The target is the phage gp6-like head-tail connector protein from Fructilactobacillus fructivorans.

Target sequence: MPELNDFKDTIKVLGNDEDSLLQGYLNVAEANVQNAVGSNVPGFFERDEIRDAYNICVYSLAGAFYTYRIALSDTPTYDVSFTYKSLIGFMRSKYDVLESEQNEDDDNG

Starting nanobody, numbered sequentially along the chain: QVQLQESGGGLVQAGGSLRLSCAASGNTRGTFVMGWYRQAPGKEREFVAAIAGNGLTFYADSVKGRFTISRDNAKNTVYLQMNSLKPEDTAVYYCASLTNDYWGQGTQVTVSS

Predicted starting complex, target first:
């Protein structure tokens, strides 16, 4: 799962002076990715086949926020990259299948 | 502002190996996540592999186990080791900065049967 120290290693930031801002970028990036994929499949983002794509997607988006020094209030309107969209598409294809299977179990047939 | 230059493409027989390189120069800020895409004739670009600055990697299912992405941060260079190549791997391979949509010009990989 995304963590501040791993993110700092990714973007090569030393020291702790920006920790609050960087944690804010991570929180927003995680919310962005989870909203784009879905949150009705328990543990989805911790699954082995998803976790690495999720972490890369979050770090990529948060890294873009850091690179352009986006104010946290402006992050909801940030135009995302082609690669962010590609990784969302991957995760969403897996997510939709699993969510559909949960709903079928409820349907009685 | 960042410039990405791929190299290492070529013609190789099925089952063979190639190693692609992607050197980043200029303003390398924002190259925290780098990766490879490929585009075969008549097809859309498809994701191949990504690597973050902390070493985390992710691969498309079609290349998992055969391709390895790596990076040398001191040289600002990303590599794609491609083993057990198949004719289906024939494509132009593009290096990309996945954080901010910068792309290289591509290198041709052709796998003959």

Every structure here is computed, and every effect on binding is a prediction drawn from the modelled interface rather than a measurement.

The first design combines F32Y, T99Y and D101N, and is predicted to be severely damaging. In the starting nanobody, F32 in CDR1 rests against target T10, I11 and G63. In CDR3, T99 meets target A64 and D101 hydrogen-bonds to the backbone of target F82. The variant has no reliable placement on the target, so the cause is unclear, and the starting sequence remains the working design.

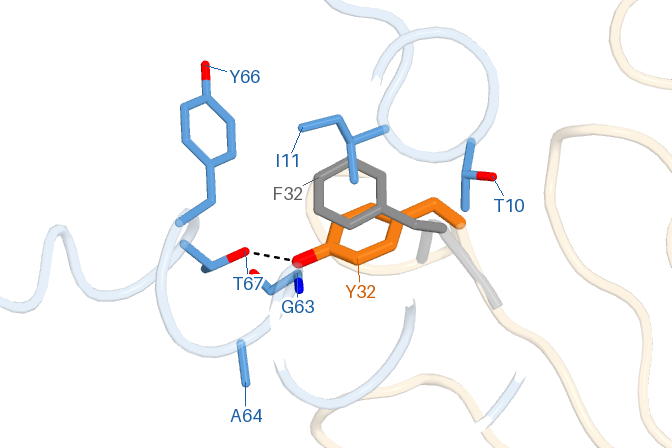
F32Y near target T10, I11, G63 and Y66, with the old side chain gray, the new one orange and the target blue. Dashes in these pictures mark polar contacts in a single prediction; some don't hold up in repeat predictions, and the text doesn't count them.

F58V, in CDR2, is expected to enhance affinity. The phenylalanine lies against target D52, A53, L87 and F90. Valine keeps most of that patch, trading L87 for I56. Meanwhile, binder L98 reaches target L87, and both L98 and D101 gain hydrogen bonds with target T83, although binder Y37 loses its own. A smaller hydrophobic side chain may let the whole nanobody seat more comfortably. This becomes the working design.

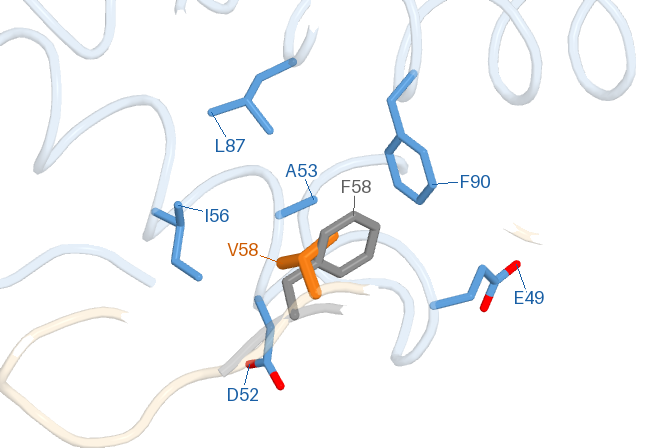
F58V among target D52, A53, I56, L87 and F90.

Next comes G53L, also in CDR2, which is expected to reduce affinity. The glycine only grazes target T10, while leucine lies against both T10 and K12. The extra contact does not pay off, perhaps because a purely hydrocarbon side chain offers these polar residues no hydrogen bonds. G53 stays.

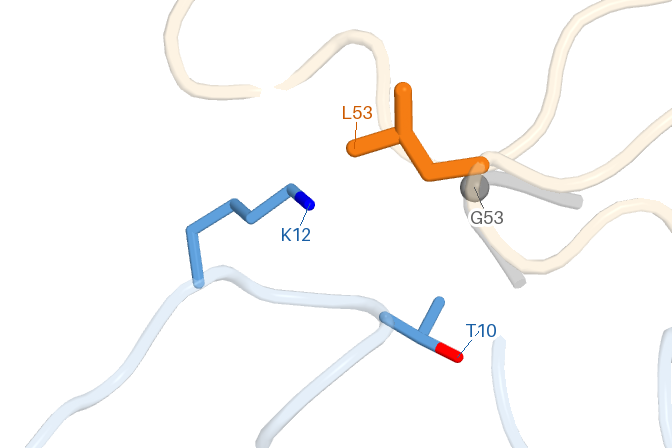
G53L beside target T10 and K12.

Together, V58P, L98V and N100R are predicted to be highly damaging. Proline gives up target F90, and the shorter valine at 98 no longer reaches target L87. Arginine adds hydrogen bonds with target Y68 and T83, but framework residue Y37 loses its hold on target F82 and S86. The new polar contacts apparently cannot make up for the lost hydrophobic ones, and the swaps are dropped.

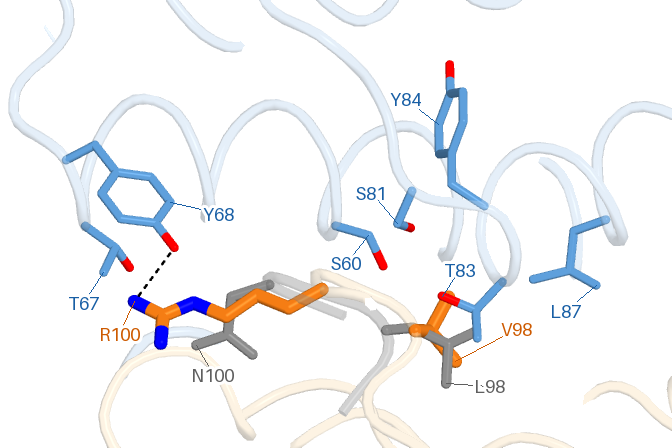
L98V and N100R with target S60, Y68, S81, T83 and L87.

With L56G, T99V and D101N, affinity is expected to fall sharply, and no dependable complex emerges. Glycine removes the CDR2 side chain that covers target D52, N55 and I56. Valine removes a hydroxyl beside target G63 and A64, and asparagine neutralizes the group that hydrogen-bonds to target T83. Any of these could matter, and none is kept.

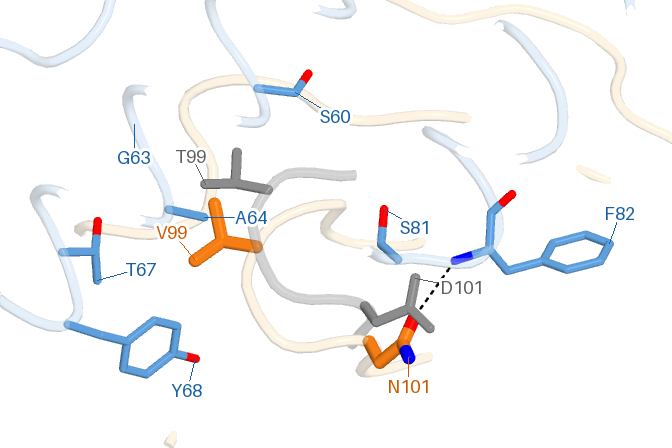
T99V and D101N near target G63, A64, S81 and F82.

The combination of F32R, V33R and D101Y is also predicted to be very damaging. It puts long, charged side chains where CDR1 meets uncharged target residues, with F32 against I11, G63 and Y66, and V33 against S60. It also replaces the aspartate at target T83 with a bulky ring. These look like poor matches, but the variant's position is too uncertain to tell, so the working design stands.

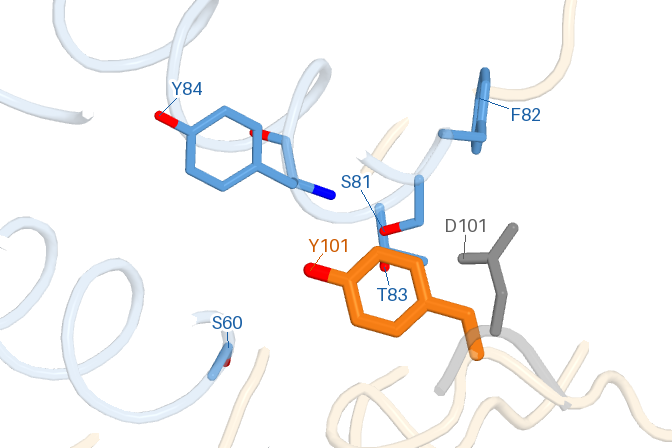
D101Y, laid onto the earlier design's pose, near target S81, F82 and T83.

G53N, V58L and N100T together are predicted to be strongly advantageous. Asparagine at 53 touches target T10 and K12, as leucine did, but also hydrogen-bonds to the T10 backbone, which may be why it suits this polar spot. Leucine at 58 retains target D52, A53 and F90, and threonine at 100 stays against target Y68. Elsewhere, binder V33 reaches target I56, binder R45 reaches target F82, and binder N54 bonds to target D6. No single swap can be credited, and all three enter the working design.

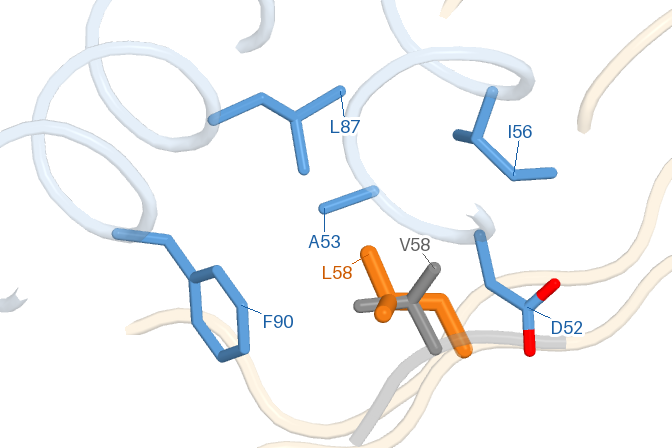
V58L among target D52, A53, I56 and F90.

Y59R, in the nanobody's CDR2, is predicted to be tolerated, leaving affinity about the same. Tyrosine and arginine alike make only glancing contact with target F90, so this side chain probably contributes little to the interface. The working design keeps its tyrosine.

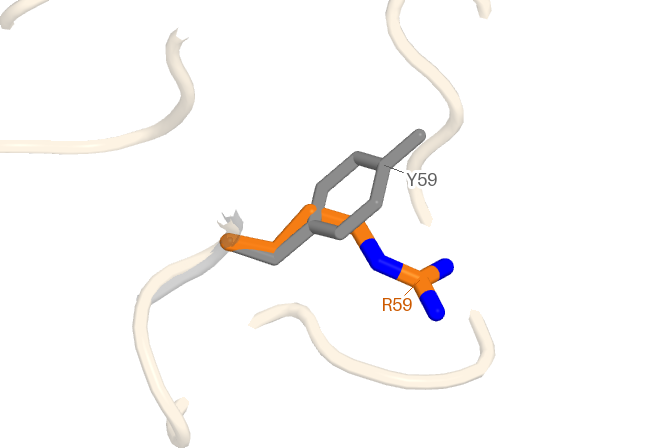
Y59R, with no target residue close enough to be drawn.

A design carrying L56V, L58F and Y102D is expected to lose a great deal of affinity. The shorter valine lets go of target N55, and aspartate at 102 gives up a faint contact with target Y68. Phenylalanine at 58 reclaims target L87 while binder L98 loses it. That reverses the exchange seen with F58V and suggests that the ring keeps L98 from settling there. The swaps are discarded.

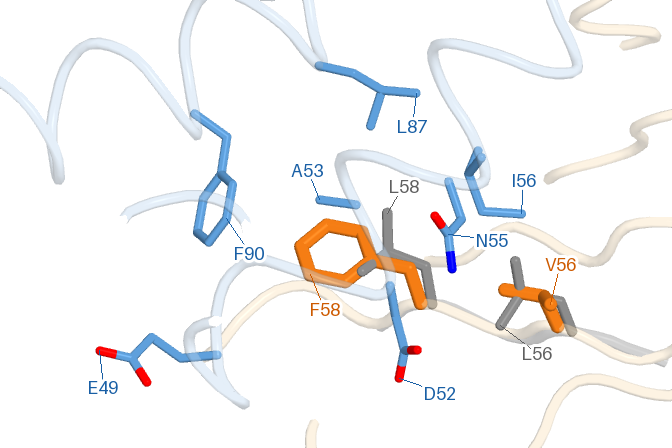
L58F and L56V with target D52, A53, N55, I56, L87 and F90.

On its own, L58W is predicted to be severely damaging. Leucine sits against target D52, A53 and F90, whereas the tryptophan variant finds no convincing binding position. Since valine also outperformed phenylalanine here, the likely explanation is that this patch has little room for an aromatic ring. L58 stays.

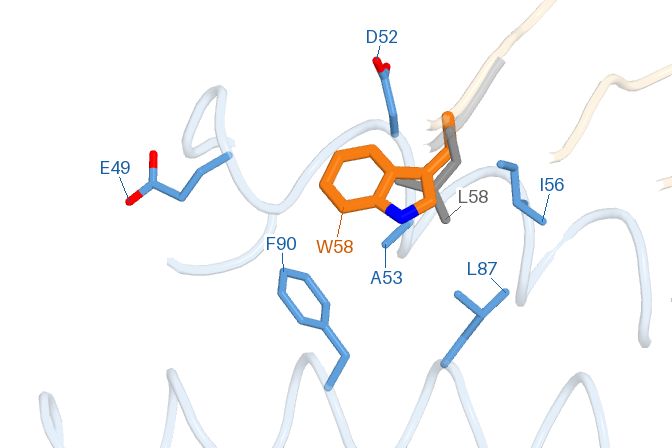
L58W among target D52, A53, L87 and F90.

R29T, L98F and D101L are jointly expected to reduce affinity steeply. Threonine removes a positive charge from CDR1 near target R69, which should in principle ease repulsion. But the design also enlarges the leucine lying against target T83 and L87, and removes the carboxylate that bonds to T83. With no trustworthy complex to separate these effects, all three swaps are set aside.

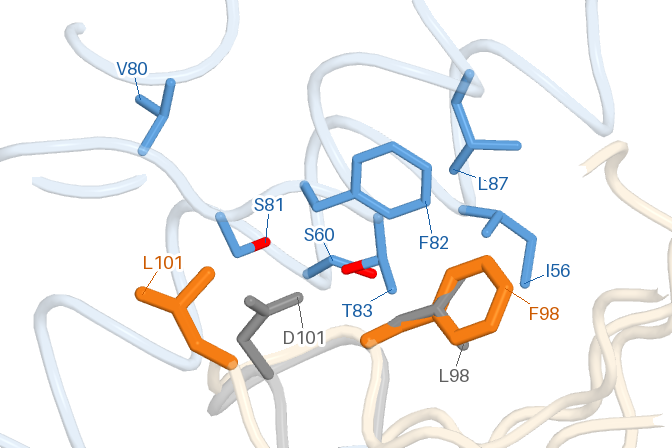
L98F and D101L near target S81, F82, T83 and L87.

For R29Y, L56F and L98R, the prediction is again heavy damage, with no well-defined complex. Tyrosine removes the same charge near target R69, and phenylalanine adds bulk beside target D52, N55 and I56. Arginine brings a charge to where leucine meets target T83 and L87, which could be costly to bury. The working design is unchanged.

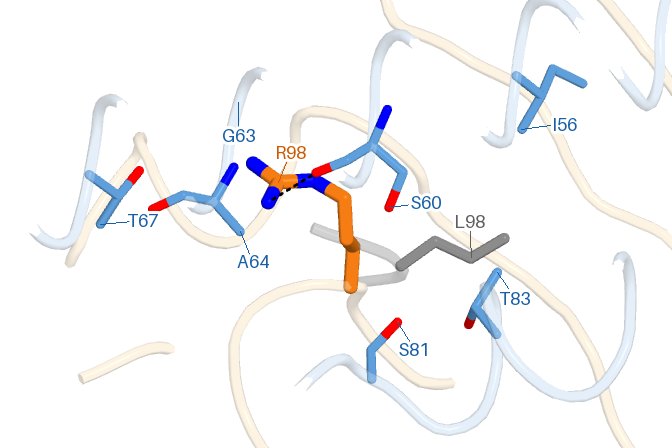
L98R near target I56, S60, S81 and T83.

Pairing R29Y with F32L and N53P is expected to reduce affinity greatly. Residue 29 now makes a backbone hydrogen bond with target T67, but leucine at 32 covers less than the ring did, losing target T10 and Y66. Proline at 53 has no hydrogen-bond donor, and both the bond to target T10 and the contact with K12 disappear. A looser grip around T10 plausibly outweighs the gain, and nothing carries forward.

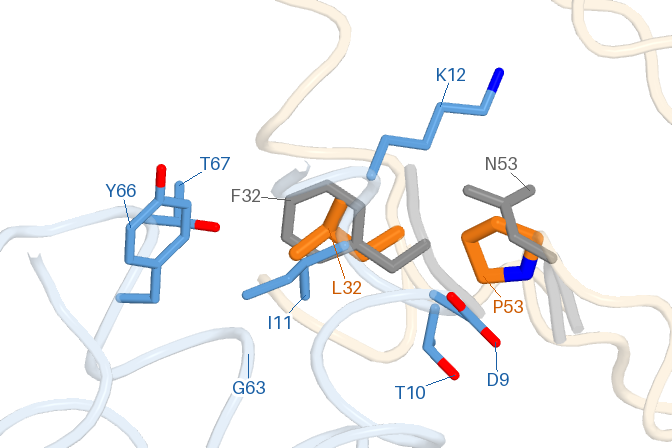
F32L and N53P with target T10, I11, K12, G63 and Y66.

The swaps A52L, L56K and L98S are predicted to be highly damaging as a group. Leucine at 52 makes fuller contact with target T10 and I56 than alanine did. Lysine forms a salt bridge with target D52 but leaves N55 and I56. Serine shifts from target T83 and L87 toward S60 and S81, and binder Y37 pulls away from target F82 and T83. The salt bridge seems poor compensation for so much lost packing, and the design is dropped.

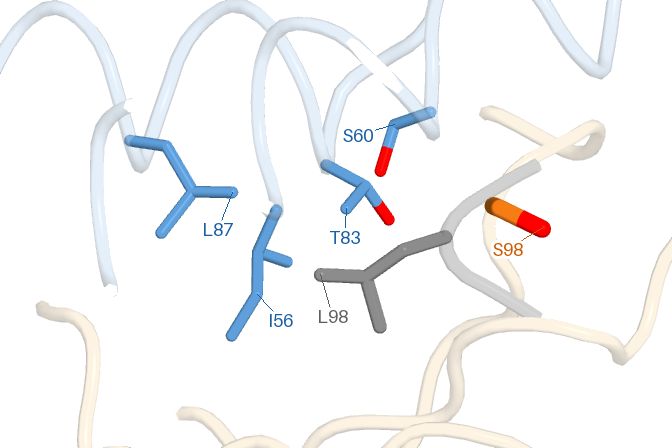
L98S near target I56, S60, T83 and L87.

G30S, L56F and L98V together are expected to reduce affinity. Residue 30 in CDR1 merely brushes target T67 either way. Phenylalanine at 56 trades target D52 for Y59, and valine at 98 loses target L87 and the backbone bond to T83. Binder F32 and T99 gain contact with target S60, while binder L58 leaves target D52. The loops appear to shift into a poorer fit, so the working design stands.

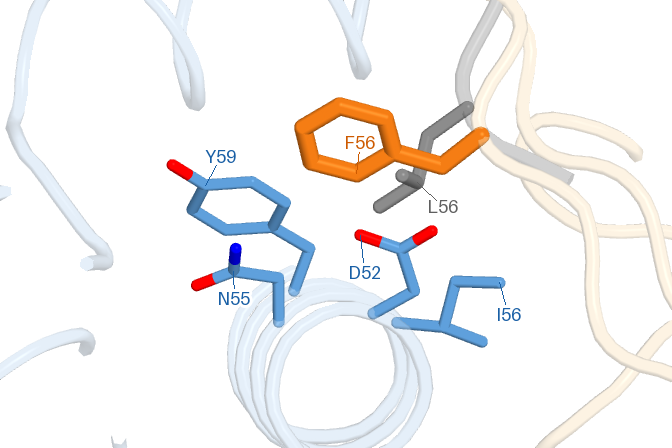
L56F with target D52, N55, I56 and Y59.

A design with T31V, V33I and N54S is predicted to be advantageous. Residue 31 has no consistent target contact before or after. Isoleucine at 33 keeps target I56 and S60 and extends to T10 and Y59, while serine at 54 gives up asparagine's hydrogen bonds to target D6 and T10. Better filling by the isoleucine is a plausible explanation, though it is never tested alone. All three join the working design.

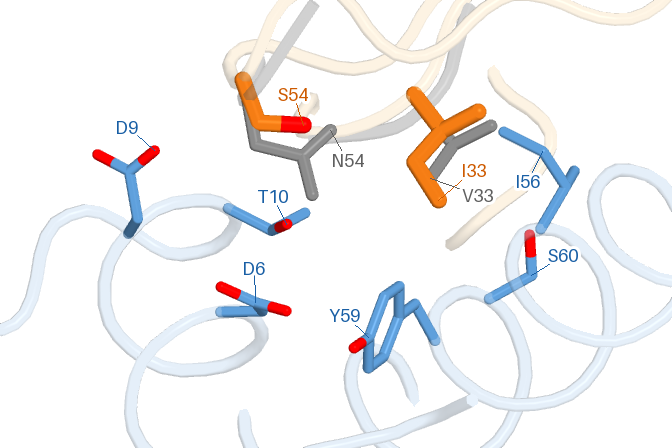
V33I and N54S with target D6, D9, T10, I56, Y59 and S60.

Combining F32L, L56T and L98F is expected to cost much of the affinity. Leucine at 32 holds on to target I11 but loses T10, G63 and Y66, and threonine at 56 loses target N55. Phenylalanine at 98 reaches target L87, which L98 no longer touches in the working design, but binder T99 slips off target A64. Thinner coverage by CDR1 and CDR2 may account for the result. The swaps are not kept.

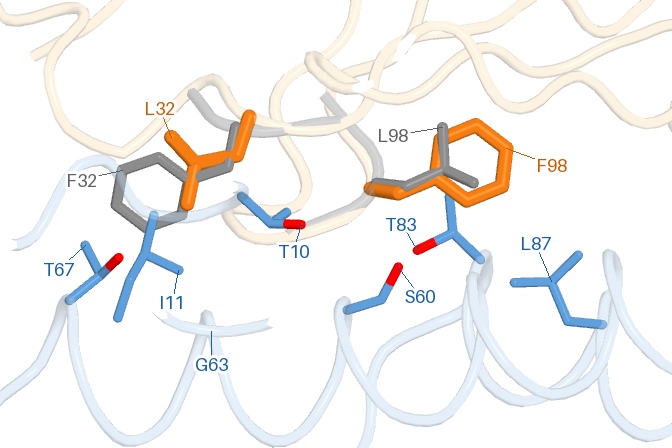
L98F and F32L with target T10, I11, G63, T83 and L87.

L98K alone is predicted to be severely damaging. The leucine lies against target T83 and bonds to it through its backbone, while the lysine variant cannot be placed reliably. Lysine has the same backbone groups, so the trouble probably lies in bringing a long, charged side chain into this uncharged site. L98 stays.

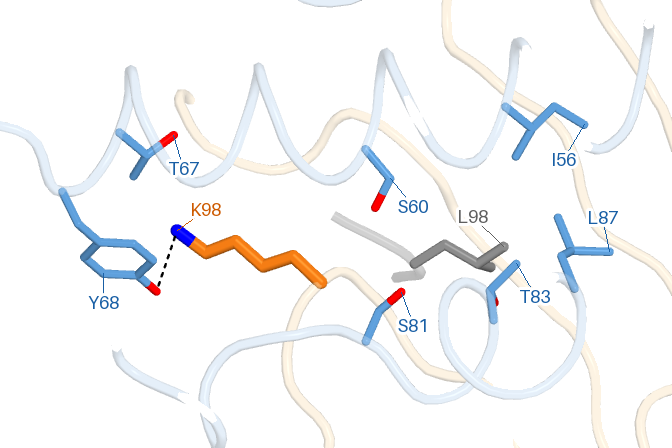
L98K near target I56, S60, T83 and L87.

T100W, in CDR3, is expected to reduce affinity sharply. Threonine touches target Y68, and tryptophan spreads further, onto A64, T67 and Y78. Yet binder F32 loses target Y66, I33 loses target T10, and T99 loses target G63. The large ring seems to make its contacts by displacing the neighboring loops, so T100 is retained.

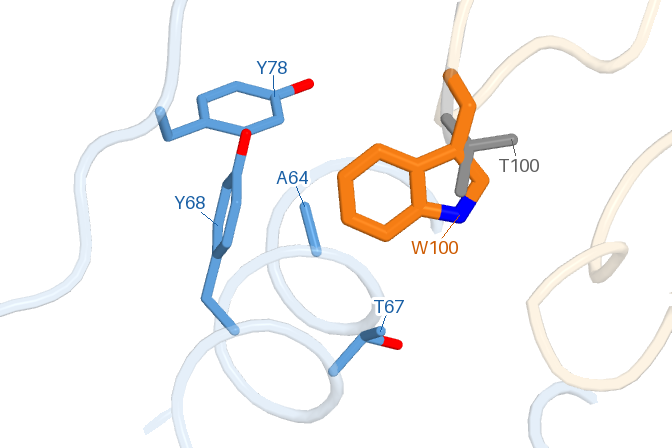
T100W against target A64, T67, Y68 and Y78.

The best design overall carries T31V, V33I, G53N, N54S, F58L and N100T. Its interface is modelled with confidence, and it is predicted to bind much more strongly than the starting nanobody.

Final sequence: QVQLQESGGGLVQAGGSLRLSCAASGNTRGVFIMGWYRQAPGKEREFVAAIANSGLTLYADSVKGRFTISRDNAKNTVYLQMNSLKPEDTAVYYCASLTTDYWGQGTQVTVSS

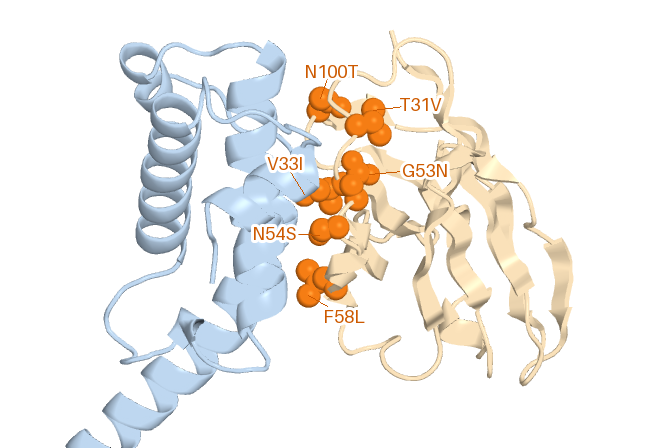
The final complex, with the target pale blue, the binder pale orange and the side chains that differ from the start as orange spheres.

Against this largely helical surface, the predictions favor well-sized hydrophobic side chains supported by well-placed hydrogen bonds. In CDR1, that means phenylalanine at 32 across target T10, I11, G63 and Y66, with isoleucine at 33 reaching target I56, Y59 and S60. In CDR2, they favor leucine at 56 against target D52, N55 and I56, a medium-sized aliphatic residue at 58 against target A53 and F90, and asparagine at 53 to bond with the target's T10 backbone.

In CDR3, the favored arrangement has L98 and D101 holding target T83, with compact threonines at 99 and 100 beside target A64 and Y68. The framework contributes too: Y37, R45 and W103 gather around target F82, F47 meets target L87, and D61 forms a salt bridge with target K94. Every design that replaces F32, L56, T99 or D101 fares worse, but those swaps always come in groups, so their individual importance is uncertain.

The clearest things to avoid, each seen in a single-swap comparison, are an aromatic ring at 58, leucine at 53, lysine at 98 and tryptophan at 100. The predictions favor a side chain that fits while leaving its neighbors in place over one that simply touches more of the target.